Interviewer: The target is a bacterial copper-sensitive operon repressor: MTADHKSESCRSHTAADPATLSSQETTKKVCSCCCTKHTDRSEAERRKLVNRLKRIEGQIRGIIGMLENDAYCNDILIQSAAVNAAVNAFNKELLANHIRTCVARDIRDGKDETIDELVATLQKLMK

The starting design is a 93-residue minibinder: QLERAYDEFLREARRASSKADVQRVAFRAIDAYDISPRLRRQSRRGLRELFESQRSGGLYTERELEPFGIIMIVAEEGAEEHERARRARRQHQ

Backbone model:
């Protein structure tokens, strides 16, 4: 399925189309597609990120299976640590992509809050 | 291996013998990039805020160093943007 309707990213509406639901409130900062801000992302970059998450999803389902079979707790904890590491790797990739797109744009536009916003996000990730 | 700037910072920071040394390494790294004064001030401010928010009784852990490395990616990107702007001005002349 390689229909290149990428220009319709906001138009490719399933049920929760912002344009349709739309206009209703400002709670979500009536950003175009579904939320507040959007990131320009190539299809290859999106696919890579989604695949990382799908792998993590499989790992979590594996842990569910281990619990259902009363696996030894230490074995489960080791797998849980692996999931945590995988999520951290995903976060780093997402941040790198964010920097190359949105942050680079904000630097070009001379925005003063670019780094402040990034630092706030990093502090939340470090808790 | 996220980015060259990230990996270089982490490699040097791992050799530091104190948190103060890590801070000096980070500030020196930022100052080595040819970036706008505005981005330099923002980056240095961000580094200070990260230092204030990370606590440990000894050296920074790998996890604690990662946000500093992320800031280095921003500086590297800013230097590339600065160079592009300079090159575009030359071609426009």
């Amino acid at each position: 399925m390689t229909a290149d309707h990428k220009s319709e990213s906001c138009r490719s509406h399933t049920a929760a189309d912002p344009a349709t639901l739309s206009s209703q409130e400002t709670t979500k900062k009536v950003c175009s597609c579904c939320c507040t801000k959007h990131t320009d992302r190539s299809e290859a970059e999106r696919r890579k990120l989604v695949n990382r998450l799908k792998r993590i999803e499989g790992q979590i389902r594996g842990i569910i299976g281990m619990l259902e079979n009363d696996a030894y707790c230490n074995d489960i904890l080791i797998q849980s640590a692996a999931v945590n590491a995988a999520v951290n790797a995903f976060n780093k990739e997402l941040l790198a992509n964010h920097i190359r797109t949105c942050v680079a744009r904000d630097i070009r536009d001379g925005k003063d809050e670019t780094i402040d916003e990034l630092v706030a996000t990093l502090q939340k990730l470090m808790k | 291996q996220l980015e060259r700037a990230y990996d270089e910072f982490l490699r040097e920071a791992r050799r530091a013998s104190s948190k103060a040394d890590v801070q000096r390494v980070a500030f020196r790294a930022i100052d080595a990039y040819d970036i706008s004064p505005r981005l330099r001030r923002q980056s240095r401010r961000g580094l200070r805020e990260l230092f204030e928010s990370q606590r440990s009784g000894g050296l920074y852990t790998e996890r604690e160093l990662e946000p500093f490395g992320i800031i280095m990616i921003v500086a590297e990107e800013g230097a590339e943007e600065h160079e592009r702007a300079r090159r575009a001005r030359r071609q426009h002349q």

How does it sit?

Designer: Mainly on its third and fourth helices. Binder L39, L50, I70, I73 and V74 cover a nonpolar stretch of the target that includes I99, I107, I115, V119 and L122. Charged pairs surround this patch, and the binder's N-terminal loop reaches target K92 and R100. All structures and binding outcomes here are computed predictions, not measurements.

Interviewer: We compare each mutant with the baseline, the best design so far. Binder R45, in helix 3, forms a salt bridge with target D116. Does binding survive R45Y intact?

Designer: No, it is predicted to weaken, so R45 stays. The mutant cannot be placed reliably on the target, which leaves its contacts unknown. Neutral tyrosine presumably cannot replace arginine's attraction to aspartate.

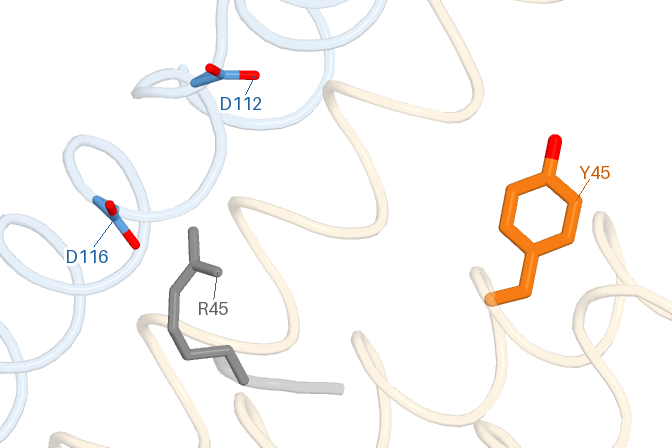
R45Y is overlaid on the earlier pose near target D112 and D116, with the old side chain gray, the new one orange and target residues blue. These views use one predicted model apiece and draw its polar contacts as dashes; only those that persist from model to model count as bonds in the text.

Interviewer: Binder P67, in helix 4, rests against target L122 and M126. Give me a call on P67A: keep, cut, or indifferent?

Designer: Keep; predicted binding improves greatly, making this the baseline. Alanine touches the same pair, while binder L50, S53 and R63 gain contacts with target L122, Q123 and N84, respectively. Binder Q42 and V74 lose some contacts. Proline disrupts helical hydrogen bonding, so alanine probably lets the helix seat better.

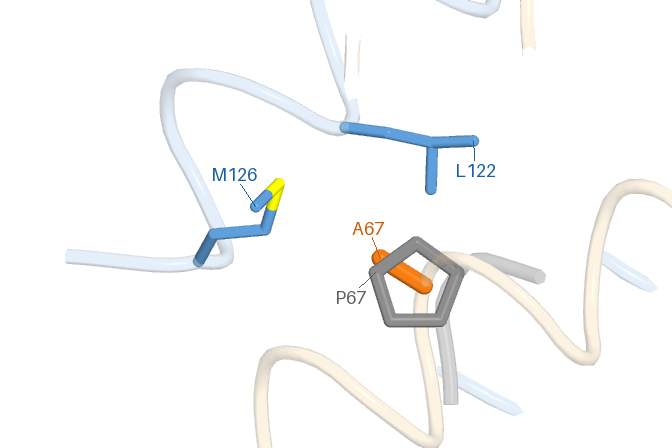
P67A is shown beside target L122 and M126.

Interviewer: Binder A67 now meets that pair, and its neighbor F68 grazes target M126. Is A67R with F68L likely to gain or lose affinity?

Designer: Likely to lose a great deal, so neither is kept. Arginine still touches both residues, but L68 has no stable contact, and the hydrogen bonds to target Q123 and N84 disappear. A long, charged side chain may fit this nonpolar spot poorly, though F68L could contribute.

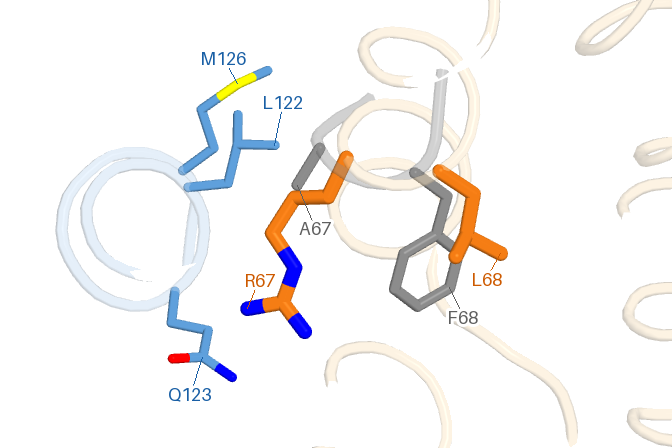
A67R and F68L are shown with target L122, Q123 and M126.

Interviewer: In helix 3, binder R38 makes a salt bridge with target D112, and binder Q42 lies against target D112 and I115. What is the expected outcome of R38S with Q42H?

Designer: Likely comparable to the baseline, which stands. Serine hydrogen-bonds to target D112, histidine adds target E113, and binder L39 also engages D112. These contacts may offset the lost salt bridge.

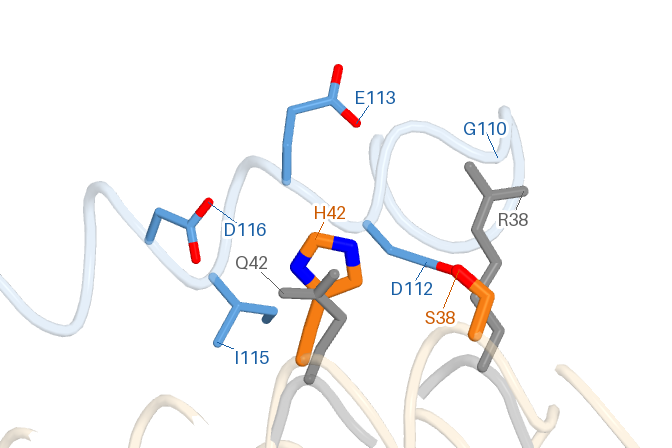
R38S and Q42H appear near target D112, E113 and I115.

Interviewer: Binder E3, in the N-terminal loop, forms a salt bridge with target R100. How does E3S alter the interaction?

Designer: The modelled interaction is enhanced, and E3S joins the baseline. Serine hardly reaches R100, but the backbone of binder L2 now hydrogen-bonds to that arginine, and binder S53 meets target M126. The smaller residue may let the loop settle in a way that outweighs an exposed charge pair.

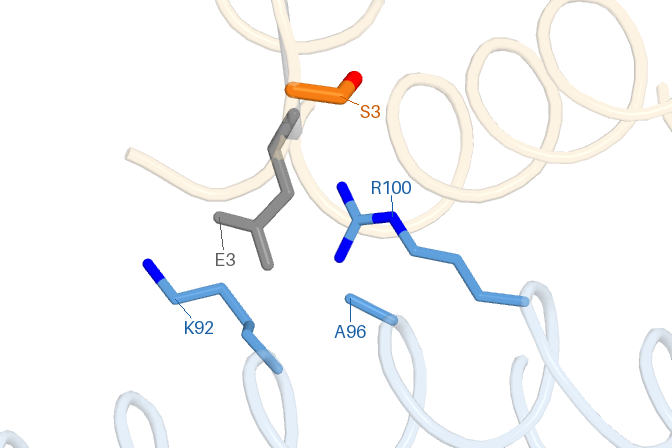
E3S is shown with target K92, A96 and R100.

Interviewer: Binder R63, in helix 4, hydrogen-bonds to target N84 and N88 and leans on M126. Does binding hold up under R63D?

Designer: No, predicted binding weakens, and R63 remains. Aspartate only brushes target M126, both hydrogen bonds vanish, and binder E66 loses its own bond to target N88. Aspartate is probably too short, and it lacks arginine's hydrogen-bond donors.

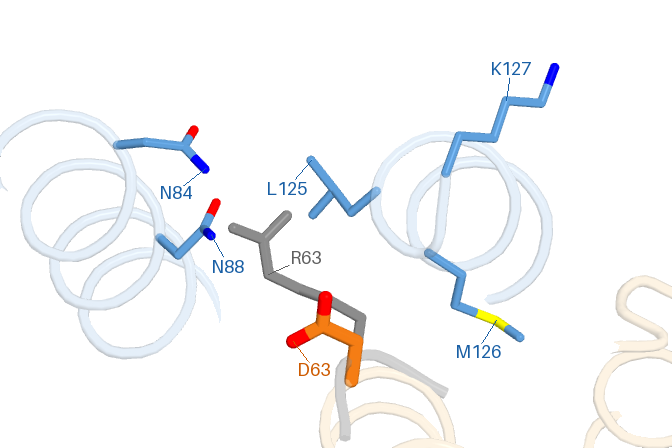
R63D is shown near target N84, N88 and M126.

Interviewer: Binder Q42 currently touches and hydrogen-bonds to target D112. What is your call on Q42H alone?

Designer: Indifferent; predicted binding is flat, so glutamine stays. Histidine lies against target D112, E113 and I115 without that hydrogen bond, and binder R38 gains a salt bridge to target E113. It looks like an even trade.

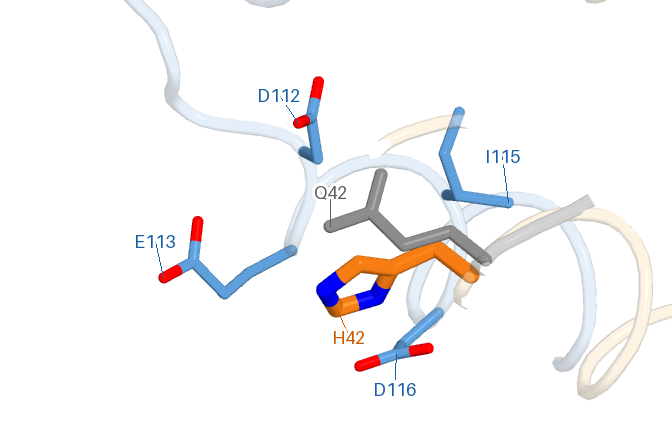
Q42H appears with target D112, E113, I115 and D116.

Interviewer: In helix 3, binder L39 contacts target I107 and I115, while binder L50 covers target V119, L122, Q123 and M126. Would L39N with L50R gain or lose affinity?

Designer: It is predicted to lose heavily, so both leucines remain. No trustworthy arrangement of the complex emerges. Burying polar or charged groups against a largely nonpolar surface is probably costly, but I cannot divide the loss between the replacements.

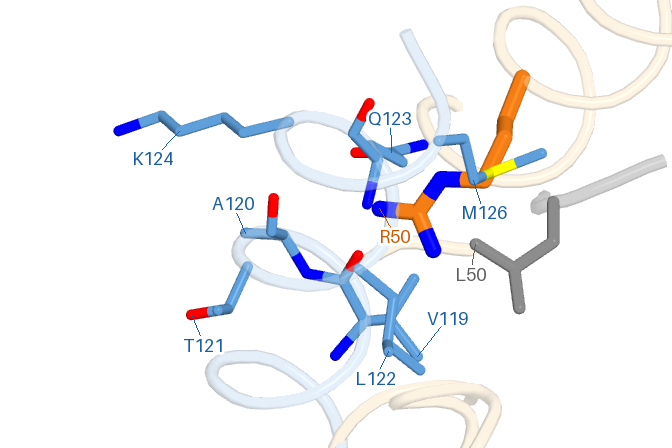
L50R is overlaid on the earlier pose near target V119, L122, Q123 and M126.

Interviewer: Back to binder A67, against target L122 and M126. Report the expected outcome of A67L.

Designer: Likely impaired relative to the baseline, which keeps alanine. Leucine touches target L125 and M126, leaving L122. Some contacts appear elsewhere, but binder R63 loses its hydrogen bond to target N84. Since leucine is nonpolar and suits helices, size seems the problem, consistent with the mutant carrying arginine here.

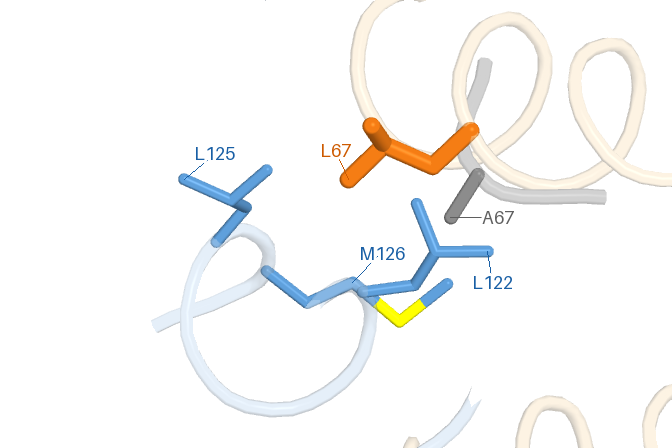
A67L is shown with target L122, L125 and M126.

Interviewer: Binder E81, in helix 4, touches target I107 and forms a salt bridge with target R108. What does E81L do to the interaction?

Designer: It leaves the predicted strength about the same and is not carried forward. Leucine lies against target A104, I107 and R108, so nonpolar contact may make up for the missing charge pair.

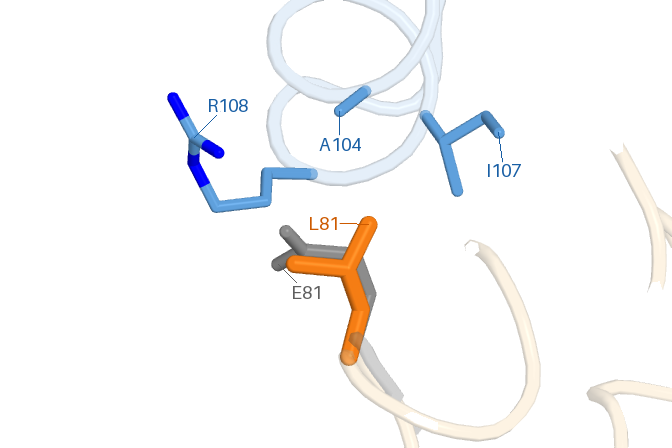
E81L appears beside target A104, I107 and R108.

Interviewer: Binder L2 rests on target K92, with its backbone bonded to target R100. Does binding survive L2D intact?

Designer: No, it is expected to weaken, so L2 stays. Aspartate merely skims R100, and both original contacts go. Although a negative charge might seem suited to those basic residues, the loop probably depends on leucine lying along the lysine's hydrocarbon stem.

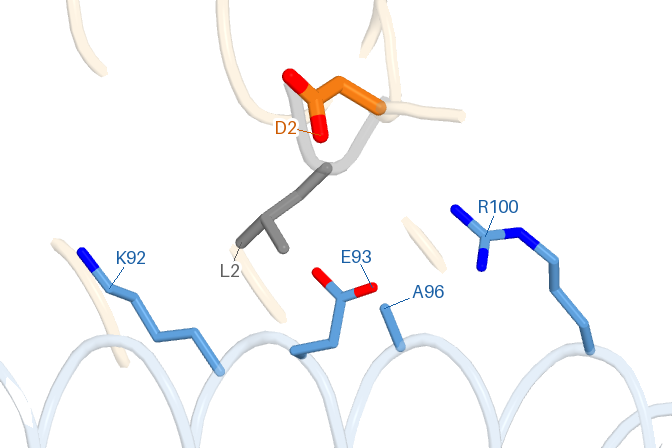
L2D is shown with target K92, E93, A96 and R100.

Interviewer: Binder S53, in helix 3, hydrogen-bonds to target Q123 and touches M126. Binder Q54, in the following loop, grazes target M126 and K127. Keep, cut, or indifferent on S53Y with Q54I?

Designer: Indifferent; computed binding is level, and the baseline stands. Tyrosine spreads over target Q123, M126 and K127, hydrogen-bonding to the last, while isoleucine meets M126. However, serine's hydrogen bond goes, and binder E49 and L50 lose contact with target V119 and Q123, respectively. Gains and losses may cancel.

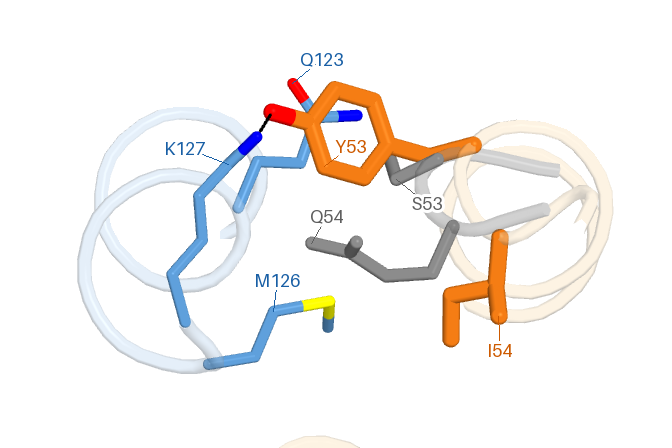
S53Y and Q54I appear with target Q123, M126 and K127.

Interviewer: Take binder L2 again, with its contacts to target K92 and R100. Is L2Q likely to gain or lose affinity?

Designer: Likely to lose, so it is dropped. Glutamine makes only glancing contact with R100, and binder E49 ends up near the like-charged target D116. Because a neutral replacement also suffers, the loss of leucine's nonpolar packing explains both mutants better than charge does.

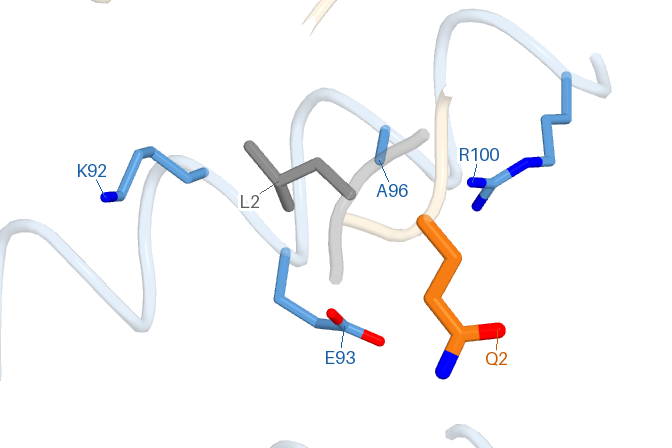
L2Q is shown near target K92, E93, A96 and R100.

Interviewer: Binder S53 engages target Q123 and M126, and binder E77, in helix 4, sits against target A104. What do you expect from S53L with E77D?

Designer: Binding is likely impaired, and neither replacement is kept. Leucine retains serine's neighbors without the hydrogen bond, while aspartate scarcely reaches the target around I99 and A104. Binder L39 and I70 also lose packing. A short, charged side chain may suit that nonpolar patch poorly, but either replacement could be responsible.

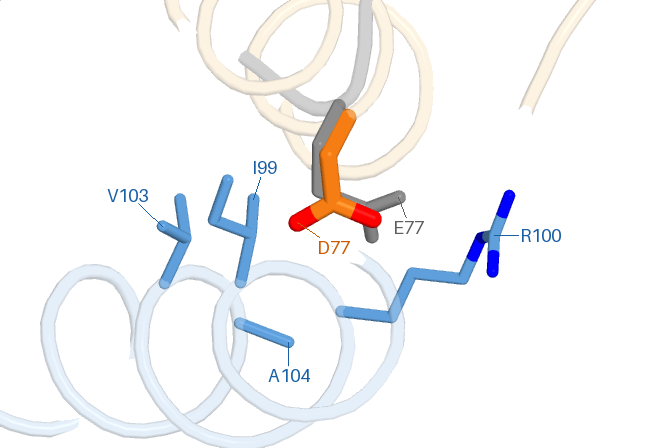
E77D is shown with target I99, R100, V103 and A104.

Interviewer: Binder S3 lightly brushes target R100, and binder E77 still rests on target A104. How does S3Y with E77I alter the interaction?

Designer: The predicted interaction is diminished, so the baseline holds. Isoleucine contacts target I99 and A104. Tyrosine hydrogen-bonds to target R100, while binder L2's backbone loses its bond there. Disturbing the loop may outweigh the added packing, although neither replacement is assessed alone.

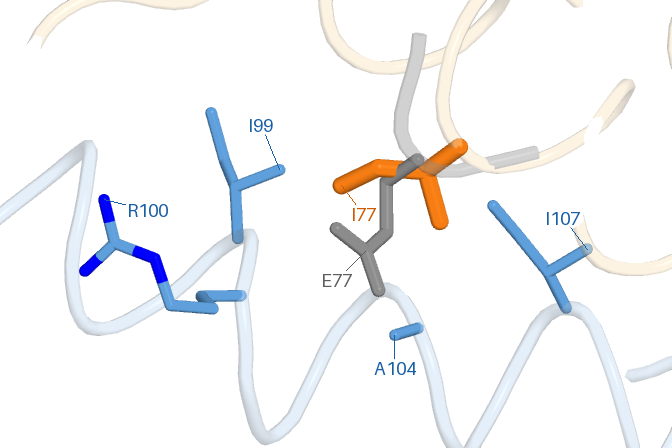
E77I appears with target I99, R100, A104 and I107.

Interviewer: Binder L2 holds target K92 and R100. Binder E66, in helix 4, has a salt bridge to that same K92 and a hydrogen bond to target N88. Does binding withstand L2S with E66H?

Designer: No, predicted binding weakens sharply, and both are discarded. Serine only grazes R100, histidine finds no lasting contact, and binder R63 loses its bonds to target N84 and N88. Removing both partners of K92 probably loosens this end of the interface, though each replacement's share is unknown.

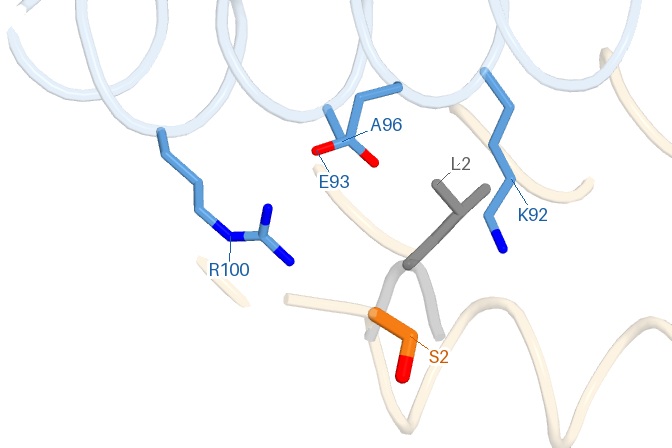
L2S is shown beside target K92, E93, A96 and R100.

Interviewer: Binder Q54 skims target M126 and K127, and binder E77 touches target A104. What is your call on Q54S with E77V?

Designer: Keep; predicted binding improves, and both enter the baseline. Serine makes little contact with M126, while valine meets target I99 as well as A104. A compact nonpolar residue plausibly suits that patch. Still, isoleucine reaches the same residues in a mutant that fares worse, so the accompanying replacements may matter, and valine cannot take sole credit.

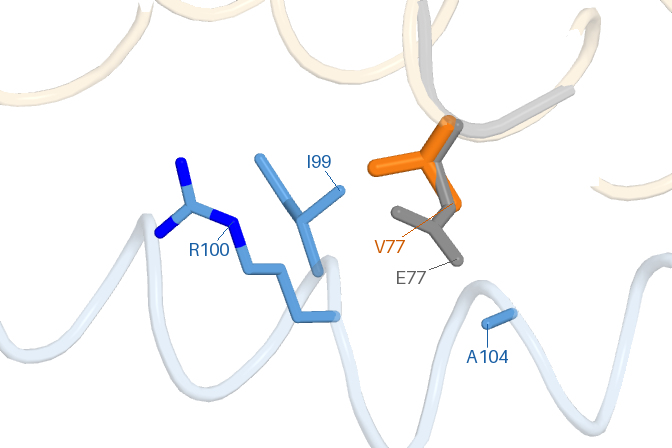
E77V is shown with target I99, R100 and A104.

Interviewer: Which design comes out best overall?

Designer: The one carrying E3S, Q54S, P67A and E77V. Its predicted binding is far better than the start's, and its interface is modelled with confidence. Its sequence is: QLSRAYDEFLREARRASSKADVQRVAFRAIDAYDISPRLRRQSRRGLRELFESSRSGGLYTERELEAFGIIMIVAEVGAEEHERARRARRQHQ

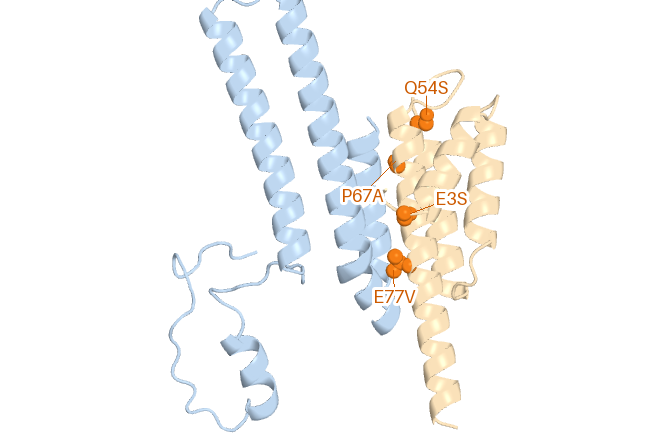
The whole final complex shows the target in pale blue and the binder in pale orange, with side chains that differ from the start as orange spheres.

Interviewer: What does this target want from a binder?

Designer: The predictions favor a nonpolar center, with binder L39 and L50 in helix 3 and I70, I73 and V74 in helix 4 covering the target's hydrophobic face. Binder position 67 does best with small, helix-friendly alanine against target L122 and M126. Valine at 77 is favored together with serine at 54.

Around that center, they favor polar side chains with enough reach: binder R45 for target D116, binder R63 for target N84 and N88, and binder E66 for target K92, though the evidence for E66 comes from a double mutant. In the binder's loop, leucine at 2 and serine at 3 appear to present the backbone to target R100. Binder positions 38, 42 and 81 tolerate the alternatives tried.

The predictions argue against proline or bulk at binder position 67, polar residues at 2, losing the arginines at 45 and 63, and making 39 and 50 polar together.